# Side-chain replacements in a nanobody designed against a Pseudomonas cation transporter

The target, a cation transporter from Pseudomonas or possibly one domain of it, has the sequence: MNIQDLTKHVKDQAVRELDLISMEGGSYVLHAKLDGKSVPVEDSSGKTLHVASVEEARKVLSSVSDVKLFMTQAVAHDEMVGLDDVRAQSSRHEIPLRSSL

The starting binder is a nanobody (VHH) with the sequence: EVQLQASGGGFVQPGGSLRLSCAASGALDNTVETGWFRQAPGKEREFVSAIFGDDDSDHYYADSVKGRFTISRDNSKNTVYLQMNSLRAEDTATYYCAWLLFSESRGFKPYWGQGTQVTVSS

Predicted complex (target, then binder):
């Protein structure tokens, strides 16, 4: 979905949560939770929108309100070599939609 | 429940080429990211390349491999590839593939392969 679609879905309360996702690599992608799925927010070319920082994400979301923003990082466990419970863990925590005030 | 099988590593001379494959099996839900990472002995794991989303249109590369490595994905086989050209000694590492999935029941869940060794030596 593009930003205009996202804004509509947030106003309709169909989207209540956004995820700013990184696996490793210094850039983030933005997803919206819709109907039990994680849907990418897209740029004007129809490709997944990439942002370099949380602040860039907030700028892109300047028209969006009343939604929770989460930072989600999926990292390999650096000490899991040889362990039976080798489930790499993702971390997910809420961050403010707006920076300081 | 998702298992990854990485293959295609080996011993190669500088300037040579290798193609890595990573086949995913199991129930693949919403794919967020598919990628390659590497770890040399005594070093931290580093990002190599990734495809974002469900199709093969959004590719990213670490600066150290840009122009030499090409990532691709075949969704009919649930397989991601890394074509490595112009290999250098510094590319010597264990290469890991990873798939980040989302499902309503599990949330965001990364899956990692066991790795395949790439050794570049004259």
């Amino acid at each position: 979905m593009n930003i205009q679609d996202l804004t509509k879905h947030v106003k309709d309360q169909a989207v209540r949560e956004l995820d700013l996702i990184s696996m490793e690599g210094g850039s983030y992608v933005l997803h919206a939770k819709l109907d039990g799925k994680s849907v990418p927010v897209e740029d004007s070319s129809g490709k997944t929108l990439h942002v370099a920082s949380v602040e860039e994400a907030r700028k892109v979301l300047s028209s969006v309100s009343d939604v929770k923003l989460f930072m989600t990082q999926a990292v390999a466990h650096d000490e899991m070599v040889g362990l039976d419970d080798v489930r790499a863990q993702s971390s997910r925590h809420e961050i403010p939609l707006r920076s300081s005030l | 429940e998702v298992q990854l099988q990485a293959s295609g590593g080996g011993f190669v001379q500088p300037g040579g080429s290798l193609r890595l494959s990573c086949a995913a099996s199991g129930a693949l839900d919403n794919t967020v990211e598919t990628g390659w990472f590497r770890q040399a002995p005594g070093k931290e794991r580093e990002f190599v390349s990734a495809i974002f989303g469900d199709d093969d249109s959004d590719h990213y590369y670490a600066d150290s491999v840009k122009g030499r490595f090409t990532i691709s994905r075949d969704n009919s086989k649930n397989t991601v590839y890394l074509q490595m050209n112009s290999l250098r000694a510094e590319d010597t590492a264990t290469y890991y593939c990873a798939w980040l999935l989302f499902s309503e029941s599990r949330g965001f869940k990364p899956y990692w392969g066991q790795g395949t060794q790439v050794t570049v030596s004259s």

The site spans target strands bearing Asp19, Ile21, Val29, His31, Lys33, Lys37, Ser38 and Thr72, together with loops bearing Met23, Lys47 to His50, and Ala74 to Ala76. The nanobody meets it with all three complementarity-determining regions (CDRs) and part of its framework. Residues are numbered sequentially along each chain, not by an antibody scheme. All structures and effects described here come from computational prediction, and none is measured.

## 1. Asparagine 30 to isoleucine, aspartate 58 to histidine and lysine 109 to aspartate

Against the starting design, the predicted outcome of these replacements is a loss. Originally, binder Asn30 grazes target Lys37 and Ser38, binder Asp58 grazes target Thr48 and His50, and binder Lys109 has no stable partner. The variant cannot be placed reliably on the target, so contacts offer no explanation and no single replacement can be blamed.

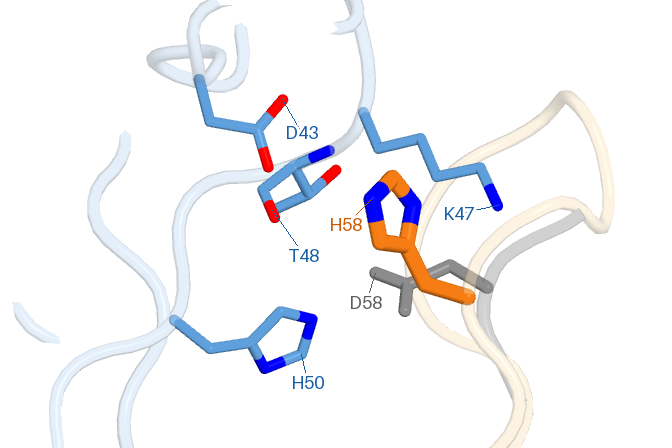
Aspartate 58 to histidine, overlaid on the earlier design's pose, with the old side chain gray, the new one orange, and target Asp43, Lys47, Thr48 and His50 blue. Only one of the repeated predictions is pictured each time, with dashes for its possible hydrogen bonds; only those that persist from model to model count as bonds in the text.

## 2. Serine 57 to asparagine

Under this CDR2 replacement, the interface is predicted to become stronger. Both residues form a backbone hydrogen bond with target Lys47. Elsewhere, binder Phe47 gains target Gly26 and binder Phe52 gains target Thr48, suggesting an indirect benefit. This variant becomes the current lead.

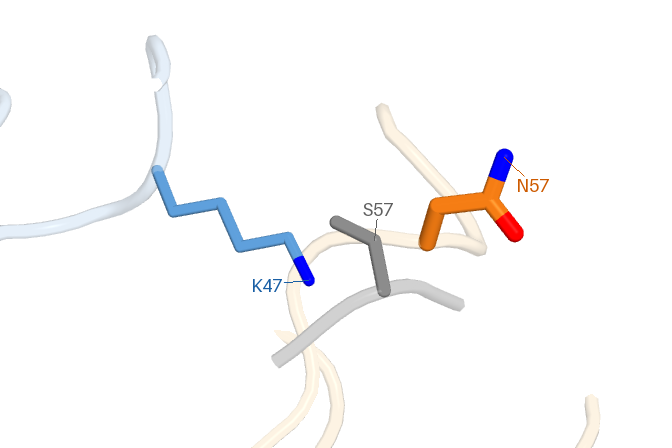
Serine 57 to asparagine, beside target Lys47.

## 3. Glutamate 33 to phenylalanine

In short, the prediction for this CDR1 replacement is much better binding. Binder Glu33 lies against target Met23, whereas Phe33 reaches target Ala74 as well. Binder Phe47 and Phe52 also close around the methionine, and binder Phe37 gains target Val75, although binder Leu100 and Pro110 lose target Met23 and Ala74 respectively. An aromatic ring probably suits this nonpolar patch better than a carboxylate, which is costly to remove from water. Phe33 is carried forward.

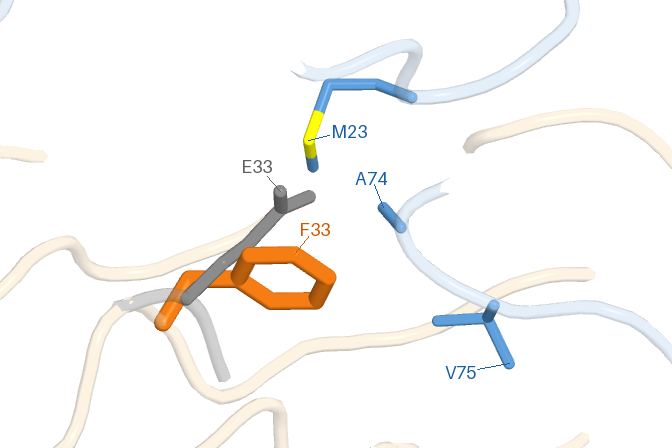
Glutamate 33 to phenylalanine, with target Met23, Ala74 and Val75.

## 4. Proline 110 to isoleucine

Relative to the current lead, the computed outcome of this CDR3 replacement is about even. Proline touches target Val75 and isoleucine touches target Ala74, plausibly an equal exchange of small hydrophobic contacts. The lead is unchanged.

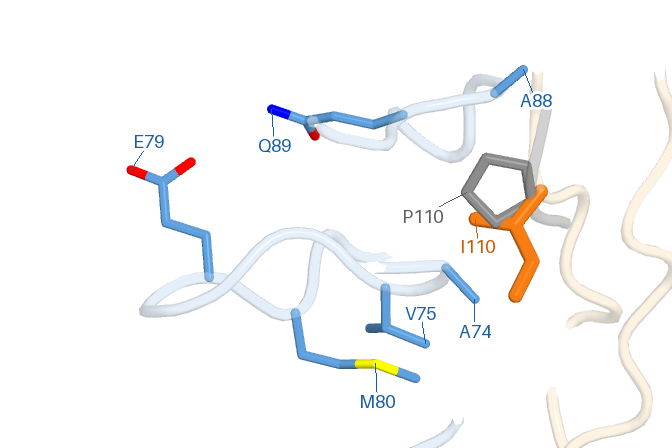
Proline 110 to isoleucine, with target Ala74, Val75 and Ala88.

## 5. Phenylalanine 102 to threonine

With this CDR3 replacement, the modelled interface becomes neither stronger nor weaker. The ring spans target Lys33, Lys37 and Ser38, of which threonine keeps only Ser38. The binder shifts and its Phe108 loses target Ser38, but its Arg106 gains a salt bridge to target Glu17 and backbone hydrogen bonds with target Lys33 and Arg92. These may offset the lost packing. The replacement is not kept.

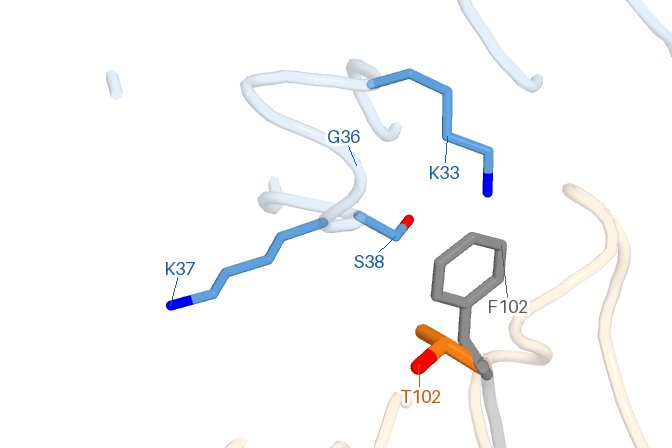
Phenylalanine 102 to threonine, with target Lys33, Gly36, Lys37 and Ser38.

## 6. Lysine 109 to proline

For this CDR3 step, the prediction is essentially no change in binding. Lysine only brushes target Ala88 and Gln89, and proline makes no lasting contact, so there is apparently little to lose. The current lead stands.

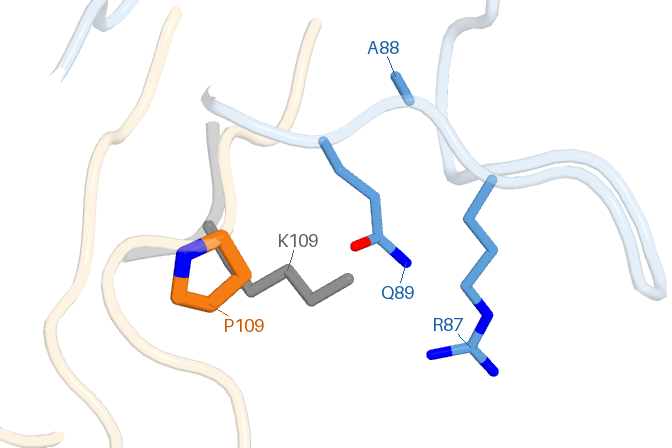
Lysine 109 to proline, with target Arg87, Ala88 and Gln89.

## 7. Phenylalanine 108 to aspartate

Compared with the current lead, this CDR3 replacement gives a large predicted loss. The ring rests across target Asp19, Ile21, Ser38 and Thr72. Aspartate forms salt bridges with target Lys33 and Arg92, but gives up that packing and brings a negative charge close to target Asp19. Binder Leu100 also loses target Ala74. The missing ring is the likely cause, perhaps compounded by repulsion.

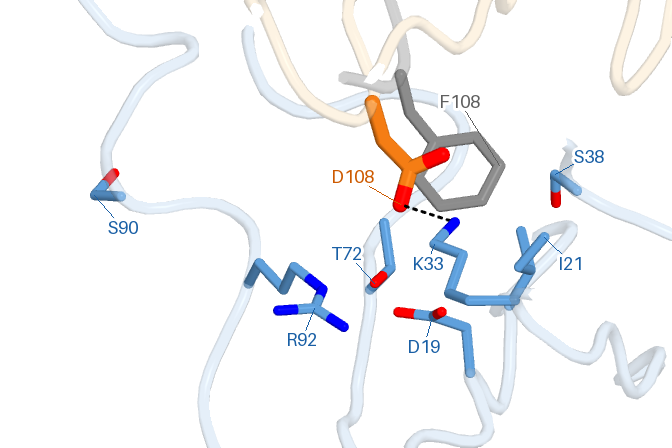
Phenylalanine 108 to aspartate, with target Asp19, Ile21, Lys33, Thr72 and Arg92.

## 8. Lysine 109 to tryptophan

Under this replacement, the interface is expected to weaken. Tryptophan settles against target Gln89, which lysine only skims. The added contact does not explain the decline, and the lead keeps Lys109.

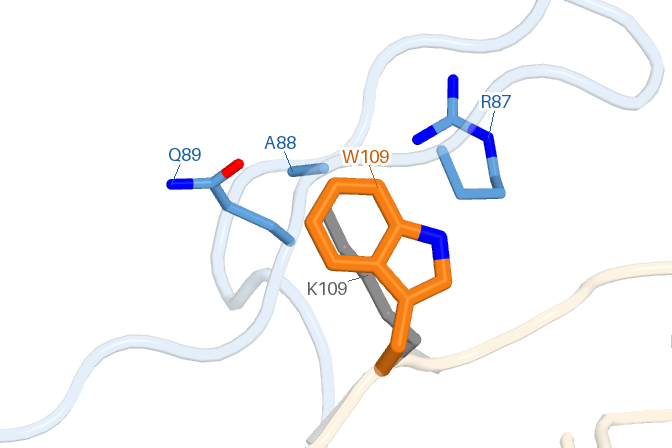
Lysine 109 to tryptophan, with target Arg87, Ala88 and Gln89.

## 9. Alanine 50 to histidine

Put briefly, this CDR2 replacement is predicted to worsen binding. Both side chains make only marginal contact with target Met23, but with histidine present, binder Phe33 loses target Ala74 and binder Phe47 loses the methionine. Although binder Phe37 gains target Glu24, the larger residue probably disturbs the aromatic cluster. Ala50 stays.

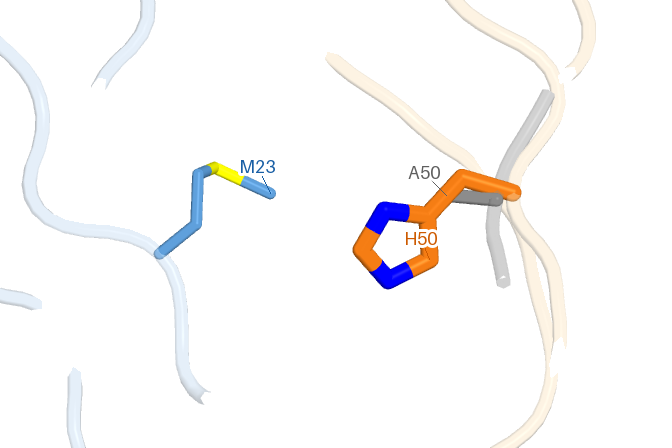
Alanine 50 to histidine, beside target Met23.

## 10. Threonine 31 to isoleucine, phenylalanine 102 to tyrosine and proline 110 to isoleucine

Against the current lead, the predicted outcome of this combination is a gain. Binder position 31, in CDR1, has no persistent target contact before or after. Binder Tyr102 preserves the ring's contacts with target Lys33, Lys37 and Ser38, while position 110 trades target Val75 for Ala88. Ile110 alone is neutral in step 4, which suggests a role for the other replacements or their combination, but the contacts do not identify the cause. All three enter the lead.

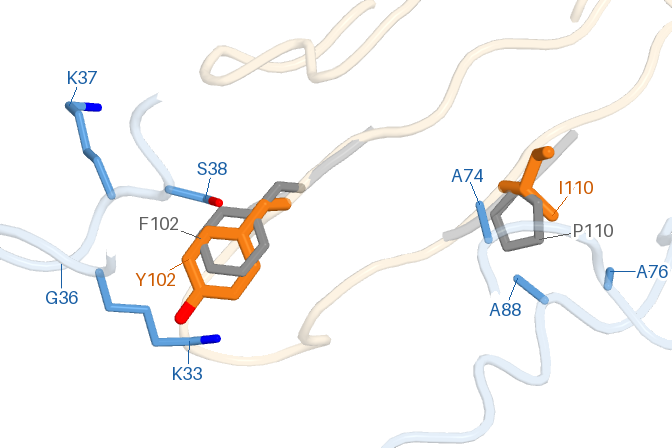
Proline 110 to isoleucine and phenylalanine 102 to tyrosine, with target Lys33, Lys37, Ser38, Ala74 and Ala88.

## 11. Phenylalanine 108 to asparagine

With this replacement, the modelled interface becomes much weaker. Asparagine retains the backbone hydrogen bond with target Ser90 but loses the packing against target Asp19, Ile21, Ser38 and Thr72, and binder Leu100 again leaves target Ala74. Since asparagine is neutral, repulsion is unlikely to be the whole explanation for step 7.

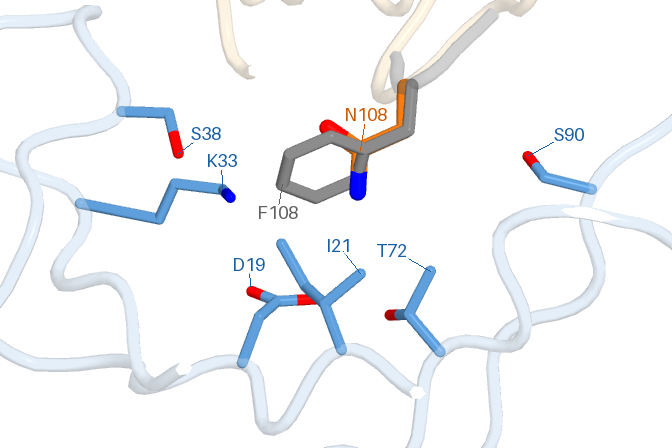
Phenylalanine 108 to asparagine, with target Asp19, Ile21, Ser38, Thr72 and Ser90.

## 12. Aspartate 58 to tryptophan

The prediction for this CDR2 replacement is worse binding. In the current lead, Asp58 lies against target Lys47 and Thr48, hydrogen bonding to the threonine's backbone and side chain. Tryptophan keeps the packing and the backbone bond but not the side-chain bond. Despite new contacts elsewhere, binder Phe52 loses target Thr48 and His50, suggesting that the bulky indole crowds this region.

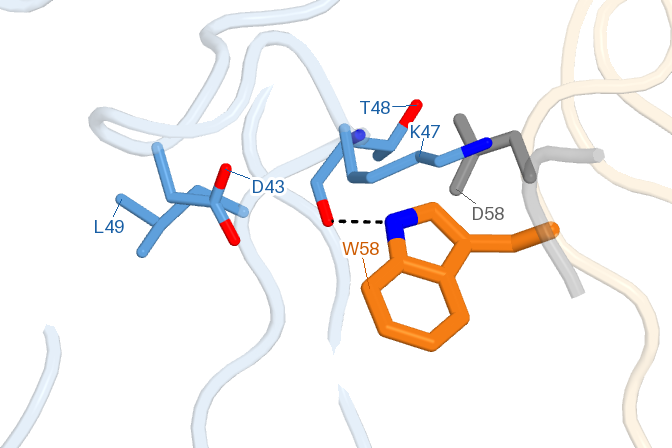
Aspartate 58 to tryptophan, with target Asp43, Lys47, Thr48 and Leu49.

## 13. Asparagine 30 to leucine

Relative to the current lead, the computed outcome of this CDR1 replacement is a large loss. Binder Asn30 now sits against target Lys37 and Ser38 and hydrogen bonds to the serine's backbone. Leucine touches only the serine, the binder shifts, and its Leu100 loses target Ala74. Leucine is similar in size but has a nonpolar side chain, so the amide's hydrogen bond probably helps to position the nanobody.

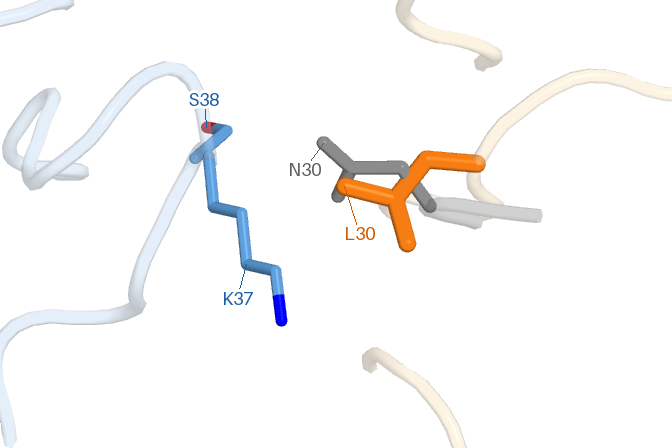
Asparagine 30 to leucine, with target Lys37 and Ser38.

## 14. Aspartate 58 to glutamate

Under this replacement, the interface is predicted to become weaker. Glutamate reproduces aspartate's packing and hydrogen bonds at target Lys47 and Thr48, and binder Tyr60 gains a hydrogen bond to target His50. The contacts therefore do not explain the loss, although a preference for a short side chain would fit both this step and step 12.

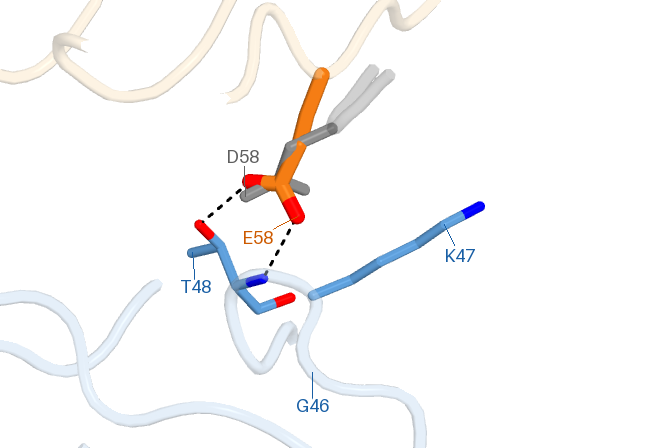
Aspartate 58 to glutamate, with target Gly46, Lys47 and Thr48.

## 15. Phenylalanine 108 to proline

In short, much worse binding is expected from this replacement. Proline still touches target Asp19 and Thr72 but loses target Ile21, Ser38 and the backbone hydrogen bond with Ser90. Binder Leu100 moves from target Ala74 to Ile21. Proline's small ring probably cannot cover the surface that phenylalanine does.

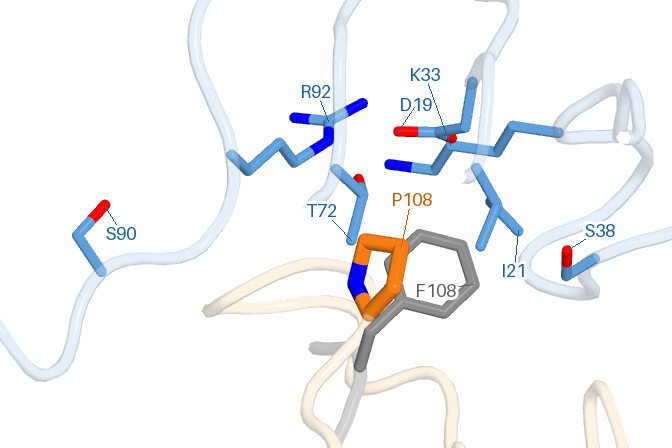
Phenylalanine 108 to proline, with target Asp19, Ile21, Ser38, Thr72 and Ser90.

## 16. Asparagine 57 to threonine

Compared with the current lead, the predicted outcome of this replacement is a loss. Both residues only graze target Lys47, so the contacts leave the difference unexplained. Asn57 stays.

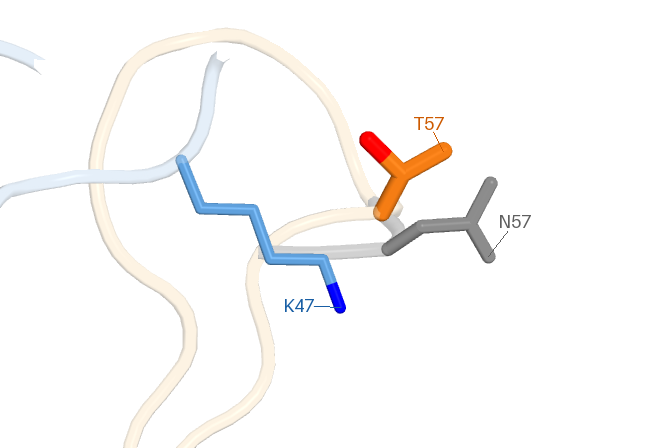
Asparagine 57 to threonine, beside target Lys47.

## The resulting design and what the predictions favor

The best design overall is the lead from step 10: EVQLQASGGGFVQPGGSLRLSCAASGALDNIVFTGWFRQAPGKEREFVSAIFGDDDNDHYYADSVKGRFTISRDNSKNTVYLQMNSLRAEDTATYYCAWLLYSESRGFKIYWGQGTQVTVSS

It carries Ile31, Phe33, Asn57, Tyr102 and Ile110. Its interface is modelled with confidence, and it is predicted to bind far better than the starting design.

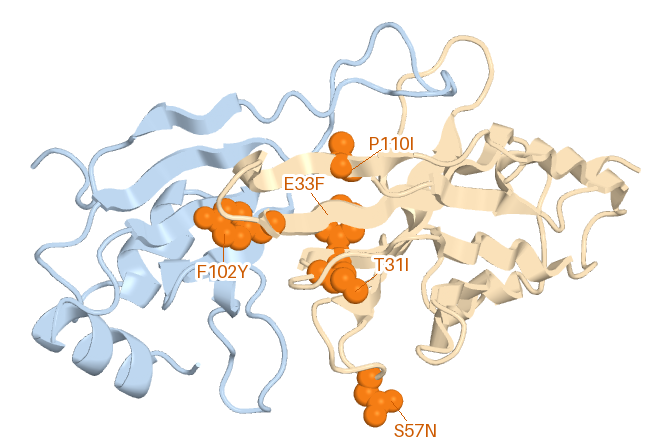
The whole final complex, with the target pale blue, the binder pale orange and the side chains that differ from the start as orange spheres.

The predictions favor aromatic packing at two places. Binder Phe33, supported by Phe47 and Phe52, covers target Met23, and alanine is preferred to histidine at nearby binder position 50. Binder Phe108 covers target Asp19, Ile21, Ser38 and Thr72, where every smaller residue tried is strongly disfavored.

They also favor short polar side chains that reach the target backbone: binder Asn30 at target Ser38, and binder Asp58 at target Thr48. Asparagine is preferred at binder position 57, for unclear reasons. Binder positions 102 and 110 are more tolerant, and position 109 accepts proline but not tryptophan. On these predictions, a design should avoid removing the aromatic ring at 108, returning a carboxylate to 33, making 30 hydrophobic, or enlarging 50 or 58.